# Refining a minibinder against a bacterial DMT transporter permease

The target is a bacterial protein annotated as a multidrug DMT transporter permease, and the sequence used here may be just one domain of it. Its binding site consists of an N-terminal strand and one face of a nearby helix.

Target sequence: MAVIVKYVVERNGVEKMTSTSKKEADAYDKMLDVAEGLTDFISTSSLEIDDRLTEELALYLAQNSTSLQHILKGGKLKEPEEKEQKAPKAKKASKTTAEKEAA

Starting 70-residue minibinder: SNITITTFIEGRNIIVTIRHGNVIYIIYFPIDADADADDDGDPNEVTPAEIRRYADPIRRTTLRVLRDIQ

The predicted pose of the binder on its target:
Amino acid sequence: MAVIVKYVVERNGVEKMTSTSKKEADAYDKMLDVAEGLTDFISTSSLEIDDRLTEELALYLAQNSTSLQHILKGGKLKEPEEKEQKAPKAKKASKTTAEKEAA
Amino acid sequence: SNITITTFIEGRNIIVTIRHGNVIYIIYFPIDADADADDDGDPNEVTPAEIRRYADPIRRTTLRVLRDIQ
Repeated sequence: MAVIVKYVVERNGVEKMTSTSKKEADAYDKMLDVAEGLTDFISTSSLEIDDRLTEELALYLAQNSTSLQHILKGGKLKEPEEKEQKAPKAKKASKTTAEKEAA
Repeated sequence: SNITITTFIEGRNIIVTIRHGNVIYIIYFPIDADADADDDGDPNEVTPAEIRRYADPIRRTTLRVLRDIQ
């Protein structure tokens, strides 16, 4: 008997993703939680932003949270995020901080 | 938090669905054709005898998945 397990992430009755990896599904679920938090955070601003645009922006930031965190720590925007564990070798003195916070 | 477990049959599969929060765990148990089954039923339908034979493996696997949710 070959058992197959699928993991479906759902919000408000809408399927958002399906995976055979629990880790992938859990990560996606957490990413959606981050997007909801960012939506709320942006809404605390005095900016008058359309609700749909706010949600789209929040989702983008949540999907790219590693790049966002890097920028928030004073880093520059990098190439599209690709978590391959490559360590940048161009170690100028100004890059020591980035190596401590490679998350 | 709340866990909802639903079991149903779809063709030759017994399907256990576990809902916990925003994640749904769907477990497919494919049931091999039973050589002991007589020919009075739909060969594509899981029989009561097949359900009884797989009840214990299904329960054990379901409990394992439930444990991993925690």

Nothing here is measured experimentally: all structures and binding effects are computational predictions.

The binder's third strand initially runs alongside the target's strand. Binder residues Asn22, Ile24, Ile26 and Tyr28 form backbone hydrogen bonds with target residues Glu10, Val8, Lys6 and Ile4, respectively. Binder Arg19 makes a salt bridge with target Glu10, while binder Phe29 and Tyr54 rest against target Met1.

Each candidate is built from, and compared with, the best design so far, called the incumbent. Substitutions always refer to the binder.

## D68E

Once D68E is introduced, predicted binding becomes neither tighter nor weaker. Asp68, in the binder's second helix, only grazes target Lys22, and the longer glutamate keeps the charge but finds no steady partner. The starting design remains the incumbent.

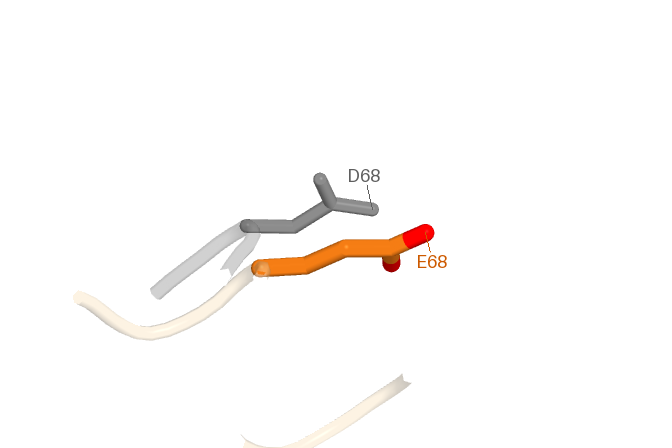
D68E, with the old side chain gray and the new one orange; target residues, blue in close-ups, are too distant to appear here. Throughout, dashed lines are the polar contacts of just the one model drawn; the text counts only contacts that most of the models share.

## V23I and P57E

Were the binder to take on V23I and P57E, the expected result would be improved binding. On the third strand, Val23 lies against target Asp29, whereas the larger isoleucine meets target Asp26. In the second helix, Pro57 only brushes target Met1, while glutamate settles against it. Binder Asn22 also gains a hydrogen bond to target Asp29.

This comparison alone cannot divide the credit. Both substitutions enter the new incumbent.

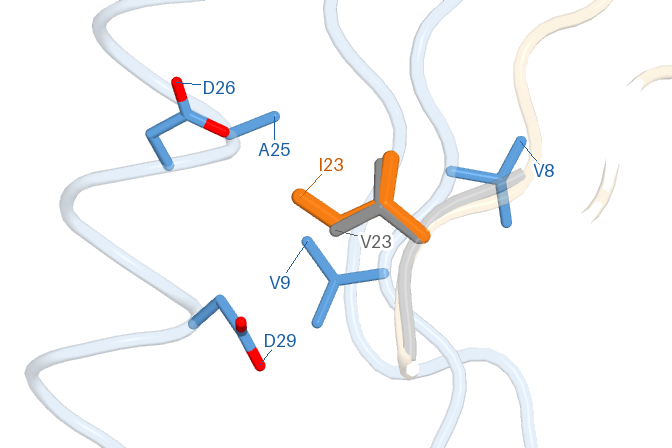
V23I beside target Val8, Val9, Ala25, Asp26 and Asp29.

## I23A

Predicted binding after I23A: sharply reduced. Alanine gives up the contact with target Asp26 and scarcely reaches target Val8, and binder Asn22 loses its hydrogen bond to target Asp29. A bulky side chain here probably fills space against the target helix and steadies the neighboring loop. Ile23 stays.

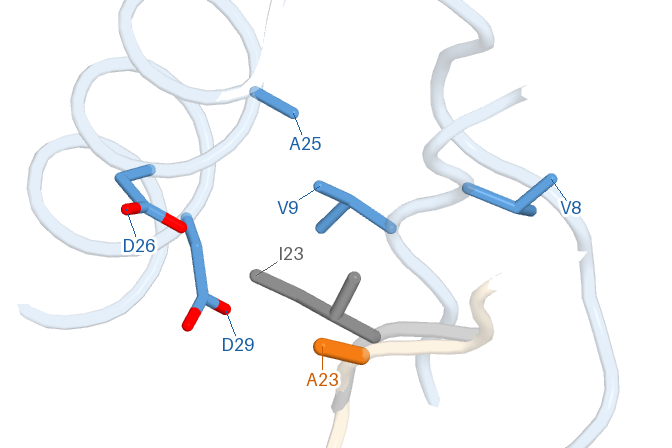
I23A with target Val8, Val9, Ala25, Asp26 and Asp29.

## N22H

With N22H, the binder is expected to hold the target much as before. In this loop position, histidine preserves asparagine's backbone bond to target Glu10 and hydrogen bond to target Asp29. It adds a hydrogen bond to target Arg11 and leans on both Arg11 and Asp29. The extra contacts bring no clear advantage, so Asn22 is retained.

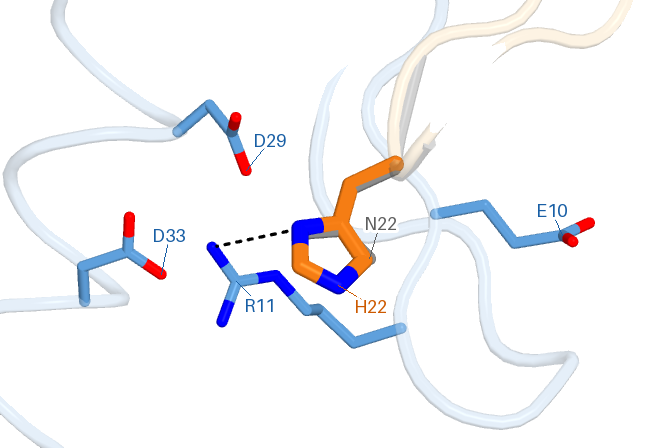
N22H near target Glu10, Arg11, Asp29 and Asp33.

## Y54F

The thing to know about Y54F is that it leaves the predicted strength of the interaction alone. Either ring, projecting from the second helix, sits against target Met1, which suggests that tyrosine's hydroxyl is dispensable. Binder Ile26 picks up a contact with target Val8, but the incumbent stands.

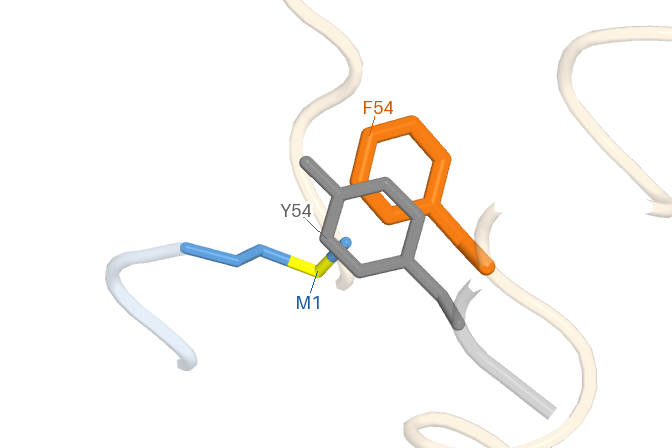
Y54F beside target Met1.

## G21R

Once G21R is in place, computed affinity stays about level. Neither glycine nor arginine makes a lasting target contact from this loop position, so the added charge seems to have nothing to act on. Gly21 is kept.

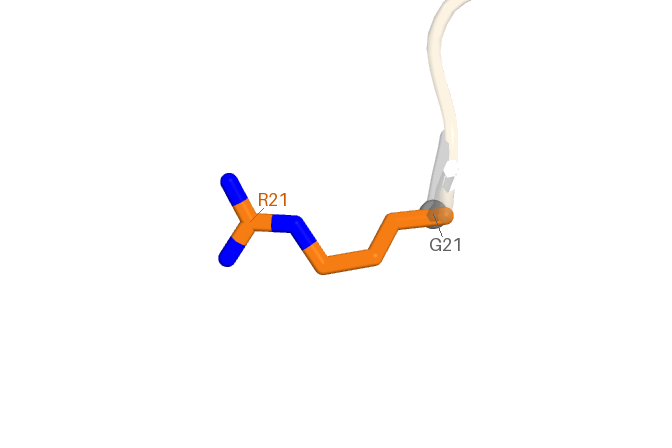
G21R, with no target residue near enough to draw.

## D68E with Ile23 and Glu57 present

Were the present incumbent to take on D68E, the predicted result would be no real change in binding. This time glutamate does lie against target Lys22, which aspartate only skims. Although the charges are complementary, the contact appears to be worth little, and Asp68 stays.

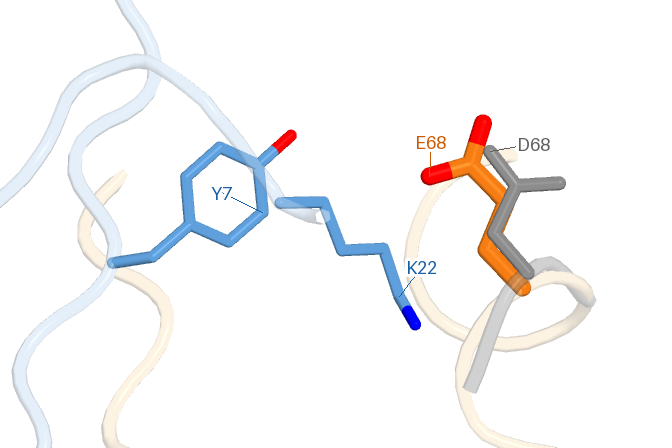
D68E with target Tyr7 and Lys22.

## E57P

Modelled binding after E57P: essentially unchanged. Restoring proline reduces the contact with target Met1 to a light touch. Because this candidate differs from the start only by V23I, it points to isoleucine as the source of the earlier gain. Reverting one member of a pair is a useful way to separate their effects. The incumbent keeps Glu57.

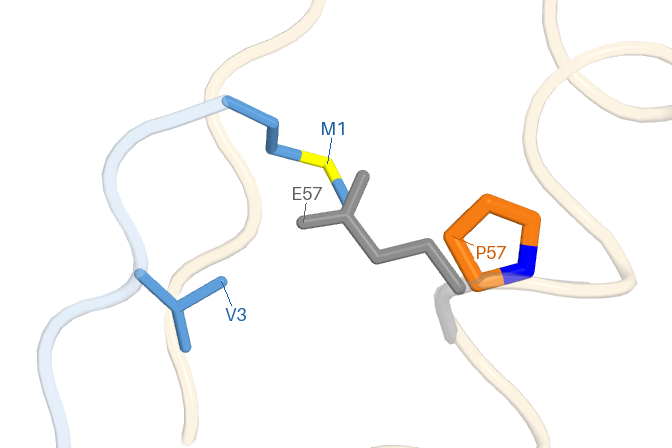
E57P near target Met1 and Val3.

## N22A

With N22A, the binder is predicted to bind less avidly. The backbone bond to target Glu10 survives, but the contact with target Arg11 and the hydrogen bond to target Asp29 disappear. A new contact between binder Ile26 and target Val8 does not compensate. Since histidine is tolerated, the position seems to need a side chain capable of hydrogen bonding. Asn22 remains.

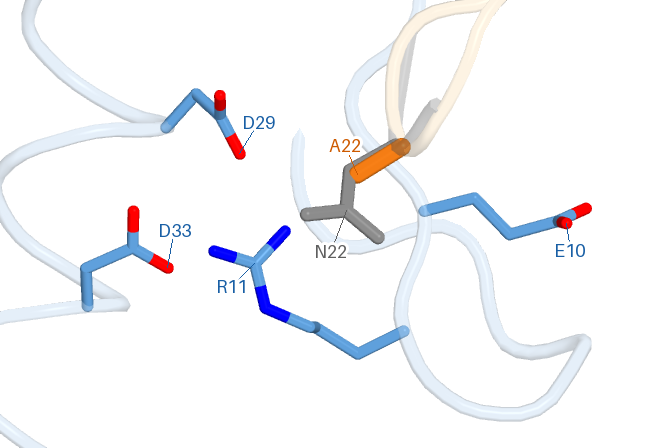
N22A with target Glu10, Arg11, Asp29 and Asp33.

## I31K

The main point about I31K is that it weakens the predicted interaction. Neither loop residue touches the target steadily, and binder Ile26 even gains a contact with target Val8, so the contacts do not explain the loss. The incumbent keeps Ile31.

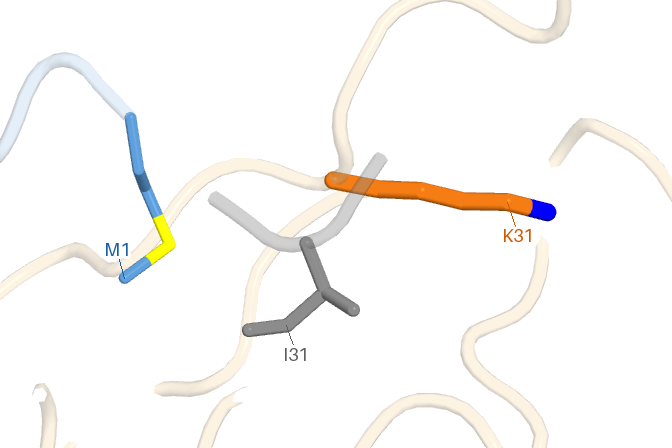
I31K near target Met1.

## I26L

Once I26L is made, the modelled binder grips neither more nor less tightly. Leucine maintains the third strand's backbone bond to target Lys6 and adds a contact with target Val8. The two similarly sized hydrophobic residues appear interchangeable here, and Ile26 stays.

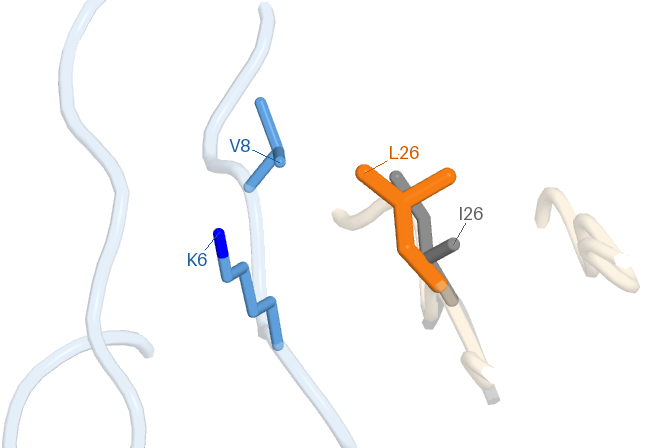
I26L beside target Lys6 and Val8.

## D32P

Were the binder to adopt D32P, the computed result would be better binding. Neither residue has a steady target contact, so the interface offers no direct explanation. Proline may restrict this loop to a favorable shape, or removing a charge from an aspartate-rich stretch may help. This candidate becomes the incumbent.

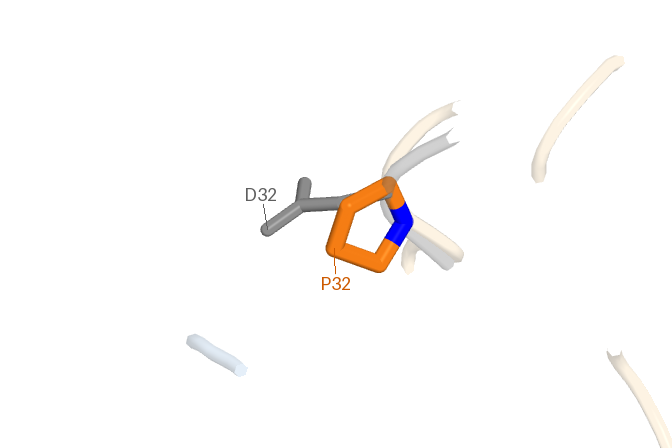
D32P, with no target residue within drawing distance.

## I24Y and E57Y

Predicted binding after I24Y and E57Y: greatly reduced. On the third strand, Tyr24 keeps the backbone bond to target Val8 and the contact with target Glu10, and now also presses against Val8. In the second helix, Tyr57 reaches target Val3 as well as Met1. Binder Ile23 gains contact with target Asp29, but binder Asn22 loses its hydrogen bond to that residue.

The larger rings may distort the fit, though neither can be blamed individually. Both substitutions are discarded.

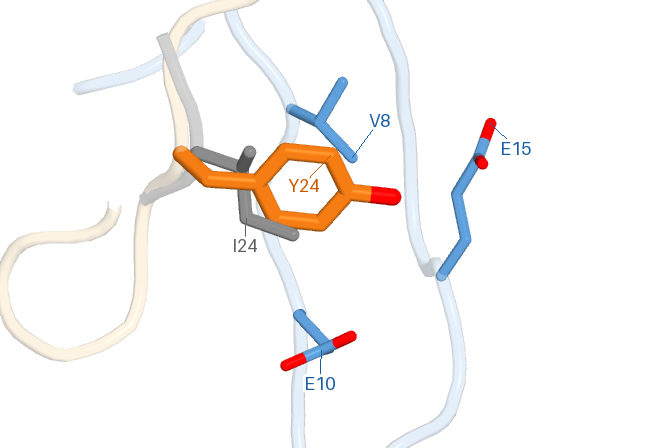
I24Y with target Val8, Glu10 and Glu15.

## Y54R

With Y54R, the binder is expected to hold the target less firmly. Arginine still touches target Met1, and binder Asp68 gains contact with target Lys22. Given that phenylalanine is tolerated, an aromatic ring probably suits the nonpolar methionine better than a flexible, charged chain does. Tyr54 is retained.

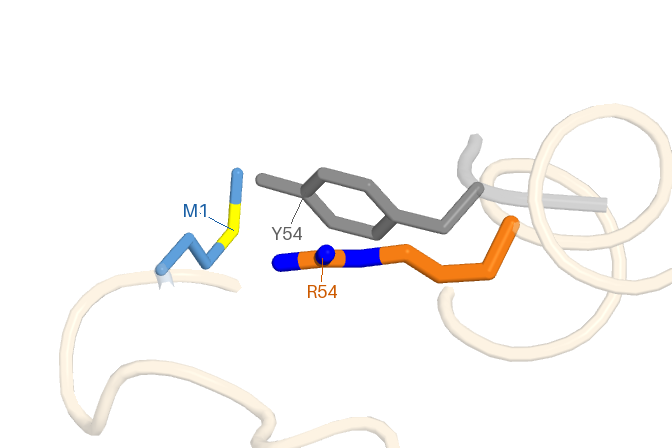
Y54R beside target Met1.

## N22H with Pro32 present

The thing to know about N22H on this incumbent is that it again leaves predicted affinity about where it was. Histidine preserves asparagine's interactions, adding a hydrogen bond to target Arg11 and closer packing with target Asp29, which binder Ile23 now touches too. Asn22 stays.

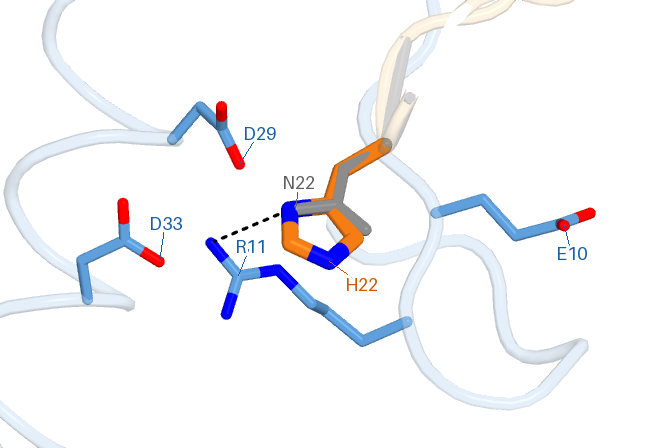
N22H among target Glu10, Arg11, Asp29 and Asp33.

## P30N

Once P30N is introduced, the design becomes a tighter binder in the prediction. Pro30, at the end of the third strand, rests against target Met1 and Ala2, whereas asparagine forms a backbone hydrogen bond with Ala2. Proline lacks a backbone NH, so replacing it plausibly lets the strand pairing extend.

Binder Ile31, Pro32 and Ile58 also close around target Met1, while binder Tyr28 loses its packing against target Ile4 but keeps their backbone bond. The substitution is carried forward.

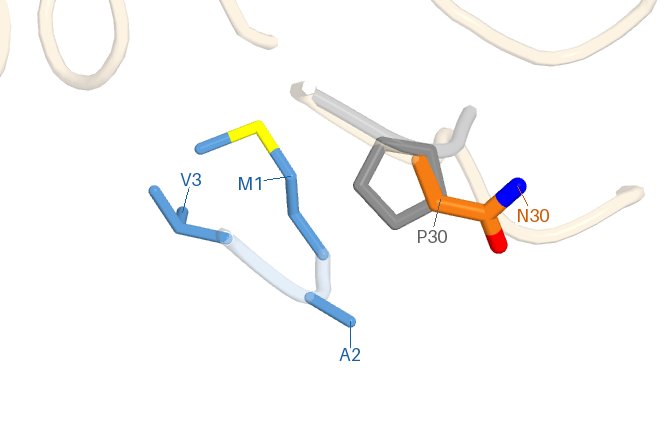
P30N with target Met1, Ala2 and Val3.

## The design with V23I, P30N, D32P and P57E

The best design overall combines these substitutions and is predicted to bind far better than the starting one, with a confidently modelled interface.

Final sequence: SNITITTFIEGRNIIVTIRHGNIIYIIYFNIPADADADDDGDPNEVTPAEIRRYADEIRRTTLRVLRDIQ

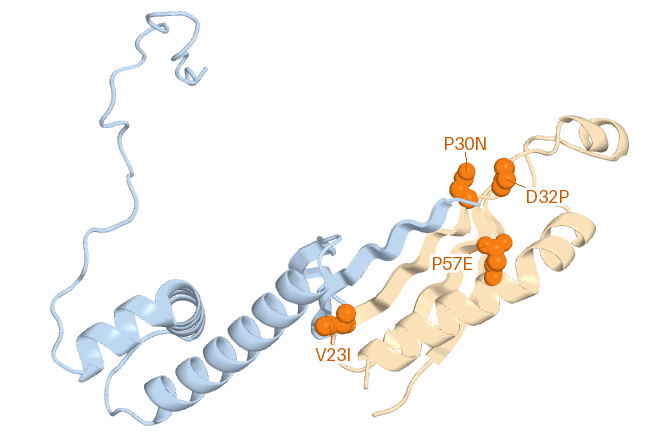
The whole final complex, with the target pale blue, the binder pale orange and side chains that differ from the start as orange spheres.

## What this target wants from a binder

The predictions favor backbone pairing along the target strand from Ala2 to Glu10, carried by binder positions 22, 24, 26, 28 and 30, with a residue at 30 that can donate a backbone hydrogen bond. Binder Tyr25, Ile27 and Phe29 supply nonpolar contacts and Arg19 a salt bridge, although none of these is tested by substitution.

Near the target helix, the predictions favor a hydrogen-bonding side chain at binder position 22, either asparagine or histidine, and isoleucine's bulk at 23. Around target Met1, they favor an aromatic ring at binder position 54, isoleucine over lysine at 31 and proline over aspartate at 32. Binder positions 21, 26 and 68 tolerate the alternatives tried, and 57 accepts proline or glutamate.

The changes to avoid, on these predictions, are alanine at 22 or 23, lysine at 31, arginine at 54 and the combination of tyrosines at 24 and 57.